Changes to a minibinder against a homing endonuclease domain

The target was a homing endonuclease LAGLIDADG domain-containing protein from Chlorophyta.

Target sequence: MKIQNKWKKLNIKISQELRDVIHGYIMSDGYLKNNGILTIEQGKQQKSFVCWLYKKFEILRSEKKIRLRTHLDKRTNRETYSYIFNTRALLKGFHHIWYKPVKKGGRVSFQKRLPKNISCFFSIPFITLWFAGDGTKMIGQKGAKFEVTSLTSEERQTLQQLFQQKYNISTKILRAGQSKKGTIKWTLSIPAPEYDKFRILITQMDLIPNLFPYKLCKKNNV

Starting binder sequence: DEEDDLEDLFFFLYQELEAMGEREKASRIEKNMESLIEALEEAADSSSSAELREVLSRLREYLERIRSSSSAAEKRALLEQAAEYLESVIE

All structures and effects on binding described here were computed predictions, presumably reasonable estimates but never measured.

Candidate 1. Leu40Glu replaced a leucine in the binder's second helix that only grazed target Ile97. With the starting design as the baseline, the change sharply lowered predicted affinity, and it was dropped. The variant could not be placed reliably on the target. A carboxylate is costly to bury, so it may have disturbed either the binder's own packing or the nonpolar surface facing Ile97.

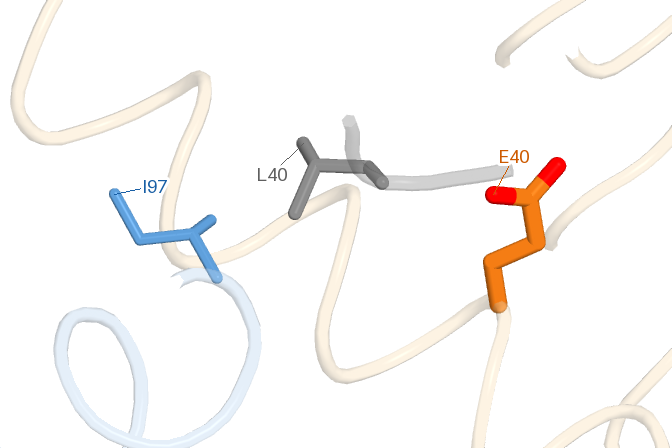
Leu40Glu near target Ile97, with the variant laid onto the earlier pose, the old side chain gray, the new one orange and target residues blue. Dashes in these pictures mark polar contacts in a single prediction; the text counts only contacts that most of the models share.

Candidate 2. Glu3Met altered the start of the first helix, where the glutamate brushed target Ile3. Engineered into the starting design, it roughly preserved predicted binding and was not kept. Methionine rested against Ile3, but binder Arg23 lost its hydrogen bond to the backbone of target Cys120. A nonpolar contact at this edge apparently brought little net benefit.

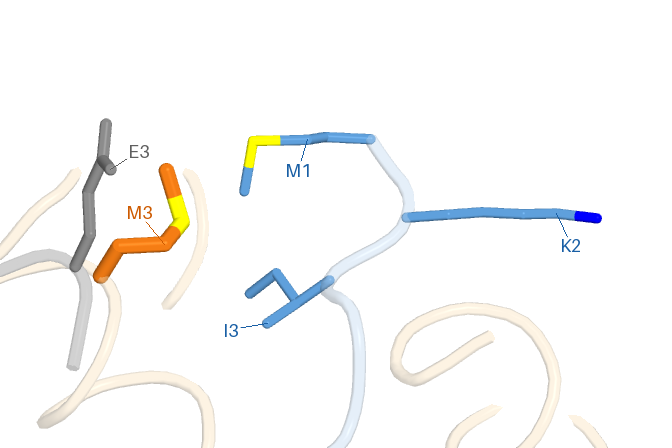
Glu3Met beside target Met1, Lys2 and Ile3.

Candidate 3. Ser46Tyr enlarged a second-helix residue that had no lasting contact with the target. The modelled interface was plausibly more stable, and this candidate became the incumbent. Tyrosine reached target Lys100 and Pro101, although binder Glu22 lost a hydrogen bond to target Gln16. An aromatic ring lies well against proline and the hydrocarbon stem of lysine, so the gain probably came from covering surface beyond serine's reach.

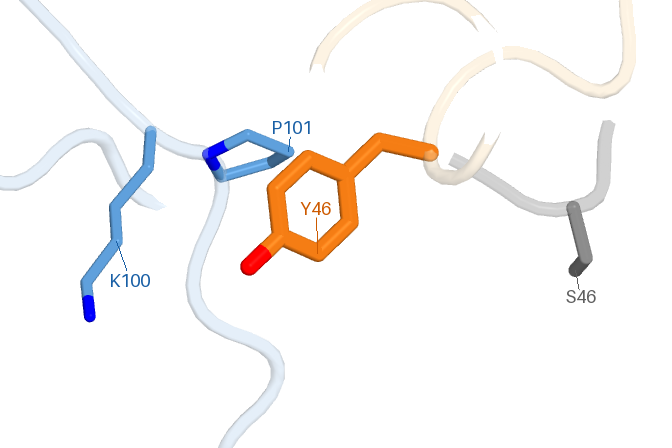
Ser46Tyr with target Lys100 and Pro101, the old binder laid onto the new pose.

Candidate 4. Lys31Met removed a second-helix charge that lay in marginal contact with target Gln165. Relative to the incumbent, predicted affinity stayed about at baseline, and the lysine was retained. Methionine merely skimmed target Ser119, and binder Arg28 no longer sat near target Lys166. In this background, one faint contact seemed to have been traded for another.

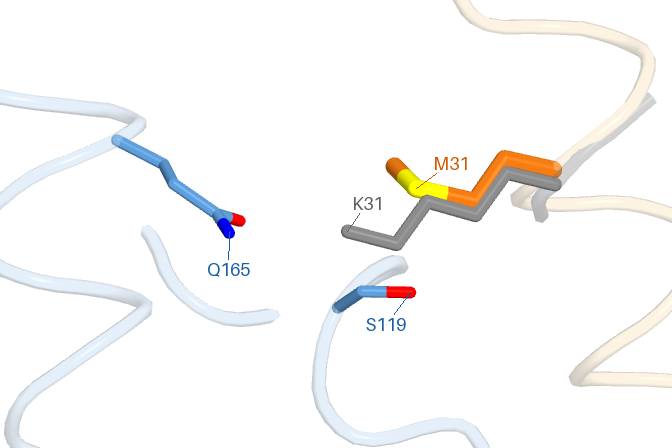
Lys31Met near target Ser119 and Gln165.

Candidate 5. Arg23His shortened a first-helix side chain that lay against target Gln16. Introduced into the incumbent, it tightened predicted binding and was carried forward alongside Tyr46. The histidine made no persistent contact with the target in this model, so the contacts did not explain the gain. Removing a positive charge near a lysine-rich target may have helped.

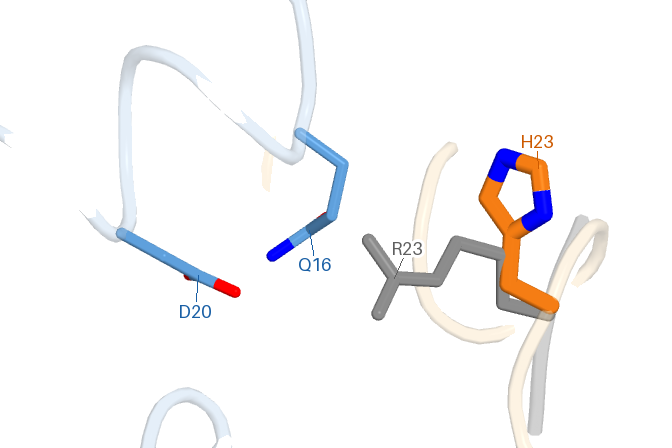
Arg23His near target Gln16 and Asp20.

Candidate 6. Arg28Phe put an aromatic ring in the second helix, in place of an arginine that just reached target Lys166. The modelled interface was plausibly much less stable, and the incumbent stood. Phenylalanine settled against target Cys120 and binder Leu40 met target His96, but binder Phe12, Gln15 and Ala39 lost their packing on target His23, Arg19 and Asn117, respectively. The new contacts apparently could not make up for a poorer fit elsewhere.

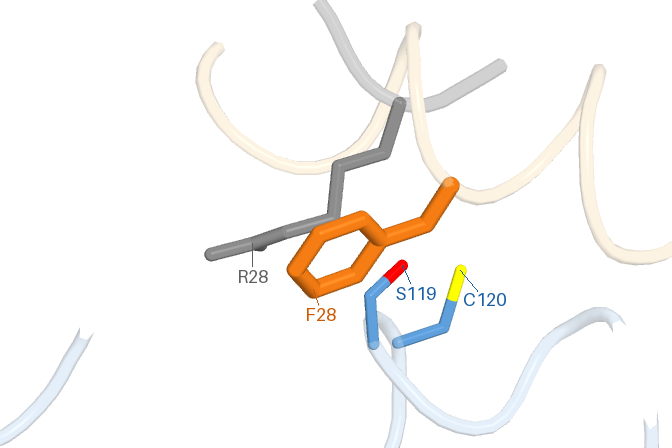
Arg28Phe with target Ser119 and Cys120, the old binder laid onto the new pose.

Candidate 7. Phe12Tyr added a hydroxyl to a first-helix ring nestled against target His23, Gly93, Phe94 and Ile97. With the incumbent as the baseline, it raised predicted affinity and was adopted, joining binder His23 and Tyr46. Tyrosine kept all of that packing and formed hydrogen bonds to target His23 and Asn117. The site appeared to be a nonpolar recess with polar partners at its end, and tyrosine could satisfy both parts.

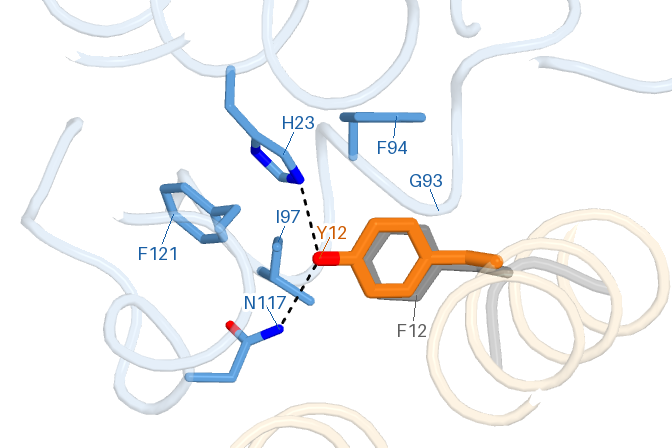
Phe12Tyr among target His23, Gly93, Phe94, Ile97, Asn117 and Phe121.

Candidate 8. Asp5Arg reversed the charge of a first-helix residue that formed a salt bridge with target Lys92. Built into the incumbent, it greatly loosened predicted binding and was discarded. The binder shifted, with Arg5 packing against and hydrogen bonding to target His96, while binder Asp8 lost its salt bridge to target Lys6. The neighboring target lysines probably needed an acidic partner to hold this end of the helix in place.

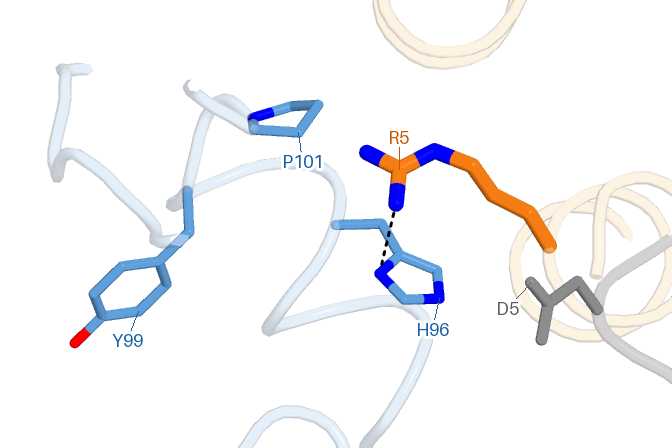
Asp5Arg near target His96, Tyr99 and Pro101, the old binder laid onto the new pose.

Candidate 9. Arg28Phe was tried again, now with Tyr12 present and the arginine lying against target Lys166 despite their like charges. The modelled interface was again plausibly far less stable, so the arginine stayed. Phenylalanine found no steady partner. Binder Gln15 lost its hydrogen bond to the backbone of target Ile14, and binder Lys31 lost its bond to target Gln165. Both attempts suggested that a flexible polar chain suited this position better than a rigid ring, even beside a lysine.

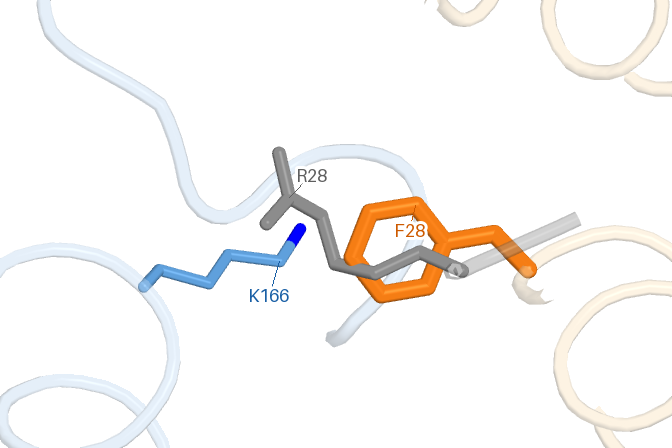
Arg28Phe near target Lys166.

Candidate 10. Asp8His replaced a first-helix aspartate that formed a salt bridge with target Lys6, hydrogen bonded to Trp7 and the Lys92 backbone, and rested on Lys92. Against the incumbent, predicted affinity fell steeply, and the change was rejected. Histidine only packed against target Leu90 and Lys92, and the binder moved. A larger, mostly neutral ring presumably could not reproduce the charge pairing and hydrogen-bond geometry of a short carboxylate.

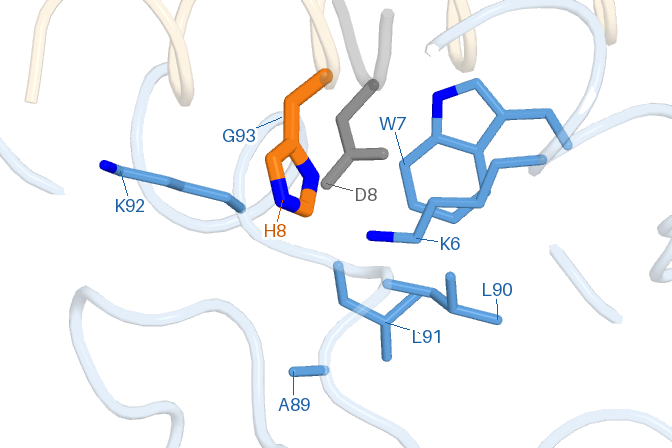
Asp8His among target Lys6, Trp7, Leu90 and Lys92.

Candidate 11. Ser35Gly removed a second-helix side chain that touched target Asn117 and hydrogen bonded to Ser119. Engineered into the incumbent, it loosened predicted binding and was not kept. Glycine scarcely reached target Lys116 and Asn117, although binder Glu38 gained contact with Lys116. The missing hydroxyl was a likely cause, perhaps compounded by glycine's tendency to weaken helices.

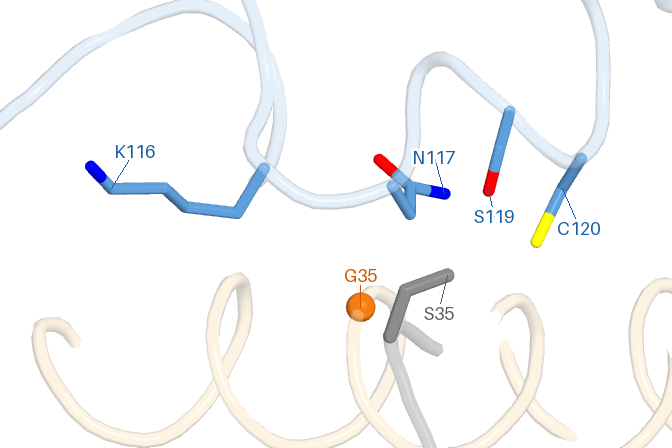
Ser35Gly beside target Lys116, Asn117, Ser119 and Cys120.

Candidate 12. Lys31Met was revisited in the current incumbent, where the lysine now hydrogen bonded to target Gln165. This time the modelled interface was plausibly much less stable, and the change was dropped. Methionine lay against target Asn117 and Cys120 in a shifted pose, and binder Tyr12 lost both its packing and its hydrogen bond with target His23. The contrast with candidate 4 suggested that the lysine mattered once it had a hydrogen bond to lose.

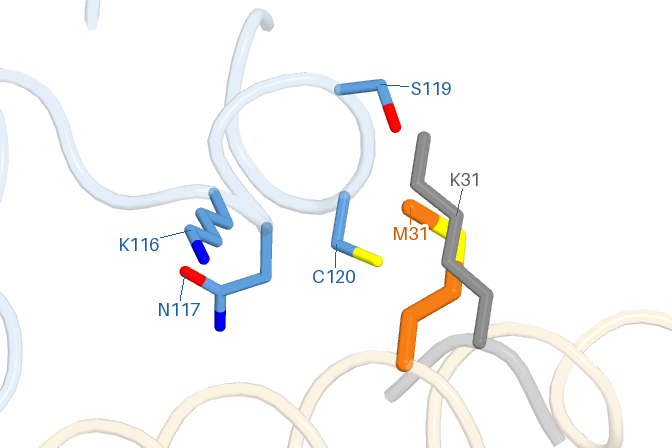
Lys31Met with target Lys116, Asn117, Ser119 and Cys120, the old binder laid onto the new pose.

Candidate 13. Glu7Leu altered a first-helix glutamate that lay along target Ile3, Gln4, Asn5 and Lys6 and hydrogen bonded to the backbone of the last two. Compared with the incumbent, it greatly lowered predicted affinity and was set aside. Leucine kept only the Ile3 contact, and binder Tyr12 lost its hydrogen bond to target His23. The glutamate had probably secured the target's N-terminal loop by accepting hydrogen bonds from its amides, which a hydrocarbon cannot do.

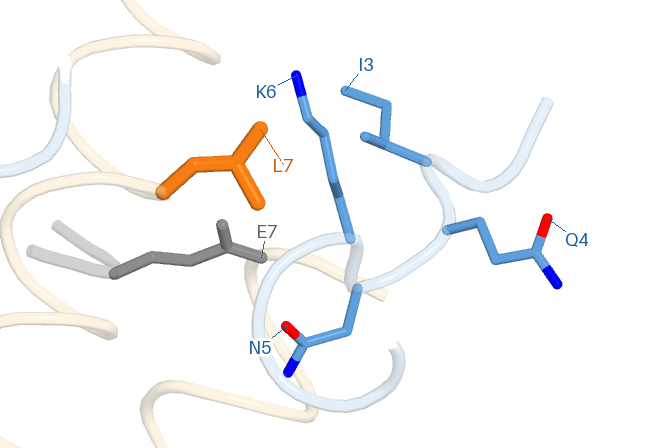
Glu7Leu alongside target Ile3, Gln4, Asn5 and Lys6.

Candidate 14. Glu51Lys reversed a charge in the third helix, where the glutamate rested on target Met1. Placed in the incumbent, it markedly loosened predicted binding, and the glutamate was retained. Lysine had no lasting target contact, and binder Asn32 lost its packing on target Ser119. These modest losses hardly explained so large an effect, although added positive charge facing a basic target may have contributed.

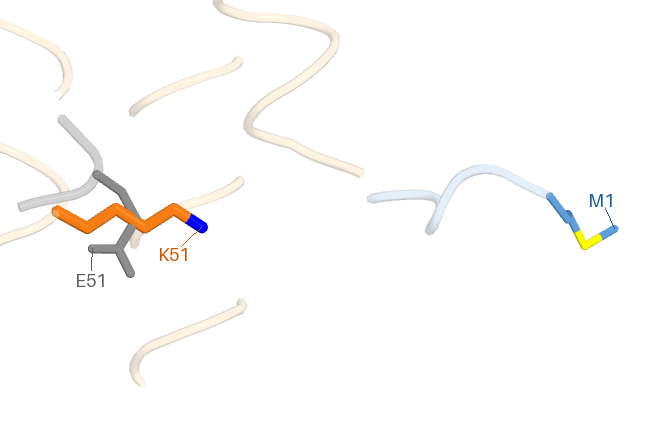
Glu51Lys near target Met1.

Candidate 15. Ile90Tyr enlarged a fourth-helix residue that lay against target Asn5. The modelled interface was plausibly far less stable, leaving the incumbent in place. Tyrosine met target Ile3 instead and the binder shifted, with its Glu7 and Leu9 losing contact with target Gln4 and His96, respectively. The ring may have been too bulky for the space beside the target's N-terminal loop.

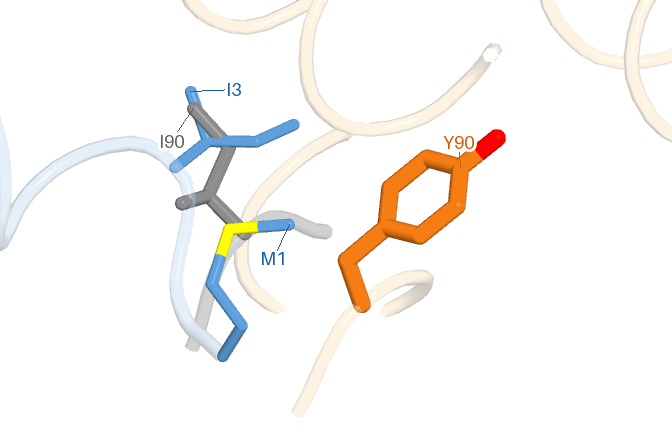
Ile90Tyr with target Met1 and Ile3, the old binder laid onto the new pose.

Candidate 16. Tyr12Arg replaced the first-helix ring that packed against target His23, Gly93, Phe94 and Ile97 and hydrogen bonded to His23 and Asn117. With the incumbent as the baseline, it sharply lowered predicted affinity and was rejected. Arginine retained only the Phe94 contact, the pose changed, and the salt bridge between binder Asp8 and target Lys6 broke. A flexible, charged chain presumably fitted poorly in a largely nonpolar site that had accepted both phenylalanine and tyrosine.

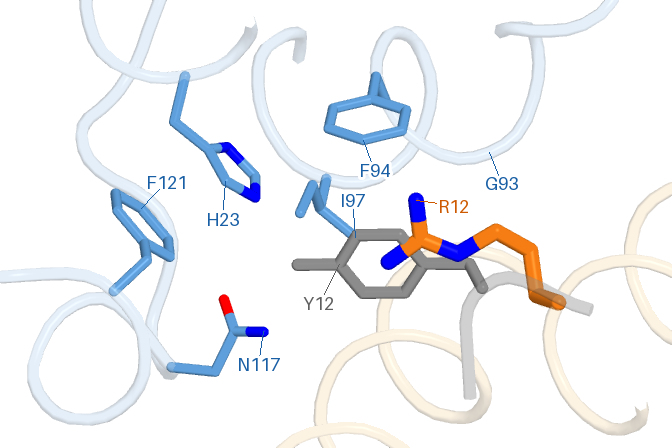
Tyr12Arg among target His23, Gly93, Phe94, Ile97, Asn117 and Phe121.

Candidate 17. Glu7Val put a short, branched side chain in place of the glutamate that ran from target Ile3 to Lys6 and bonded to that loop's backbone. Engineered into the incumbent, it greatly loosened predicted binding and was discarded. Valine only grazed target Trp7, the binder moved, and its Asp8 lost the salt bridge to target Lys6. As with leucine, the likely fault was an inability to accept the loop's hydrogen bonds.

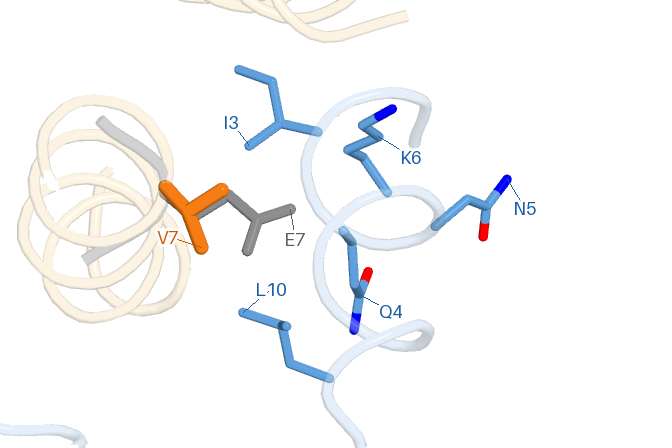
Glu7Val near target Ile3, Gln4, Asn5, Lys6 and Leu10.

Candidate 18. Asp8Phe substituted a nonpolar ring for the aspartate that engaged target Lys6, Trp7 and Lys92. The modelled interface was plausibly much less stable, and the aspartate stayed. Phenylalanine made only slight contact with target Leu90, and in the altered pose binder Tyr12 lost its hydrogen bond to target His23. Together with the histidine result, this suggested a site suited to a small, negatively charged group.

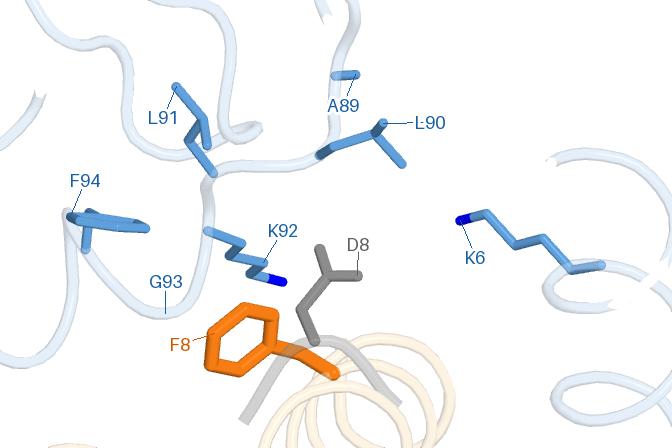
Asp8Phe among target Lys6, Leu90, Lys92 and Phe94.

The best design overall was candidate 7, which carried Phe12Tyr + Arg23His + Ser46Tyr. Its predicted binding was far better than that of the starting design, and its interface was modelled with confidence.

Final binder sequence: DEEDDLEDLFFYLYQELEAMGEHEKASRIEKNMESLIEALEEAADYSSSAELREVLSRLREYLERIRSSSSAAEKRALLEQAAEYLESVIE

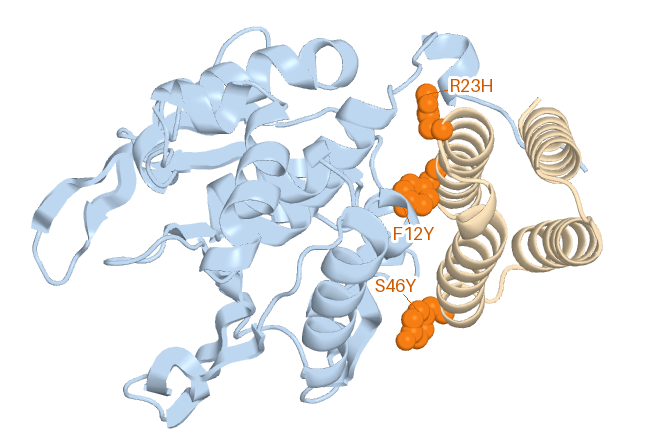
The whole final complex, with the target pale blue, the binder pale orange and the side chains that differ from the start as orange spheres.

The predictions favored a binder whose first helix presented an acidic patch followed by an aromatic anchor. Asp5 paired with target Lys92, Glu7 held the backbone of target Asn5 and Lys6, and Asp8 linked target Lys6, Trp7 and Lys92. Position 12 did best as tyrosine, with its ring against target Gly93, Phe94 and Ile97 and its hydroxyl reaching target His23 and Asn117. At binder position 23, histidine was preferred to arginine for uncertain reasons, and it touched target Gln16 in the final model.

Along the second helix, the predictions favored polar side chains in the middle: Arg28, Lys31 where it could reach target Gln165, and a small hydroxyl at position 35 for target Ser119. Farther along, they preferred leucine at position 40 and a tyrosine at 46 to cover target Lys100 and Pro101. Glu51 and Ile90, both beside the target's N-terminal segment, were better left alone.

The changes to avoid, on these predictions, were replacing the acids at binder positions 5, 7, 8 and 51 with the basic, aromatic or aliphatic residues tried there, placing a charge at 12 or 40, putting a ring at 28 or 90, and removing the side chain at 35. Added bulk was favored where it reached unused target surface or supplied new hydrogen bonds while leaving the existing packing intact.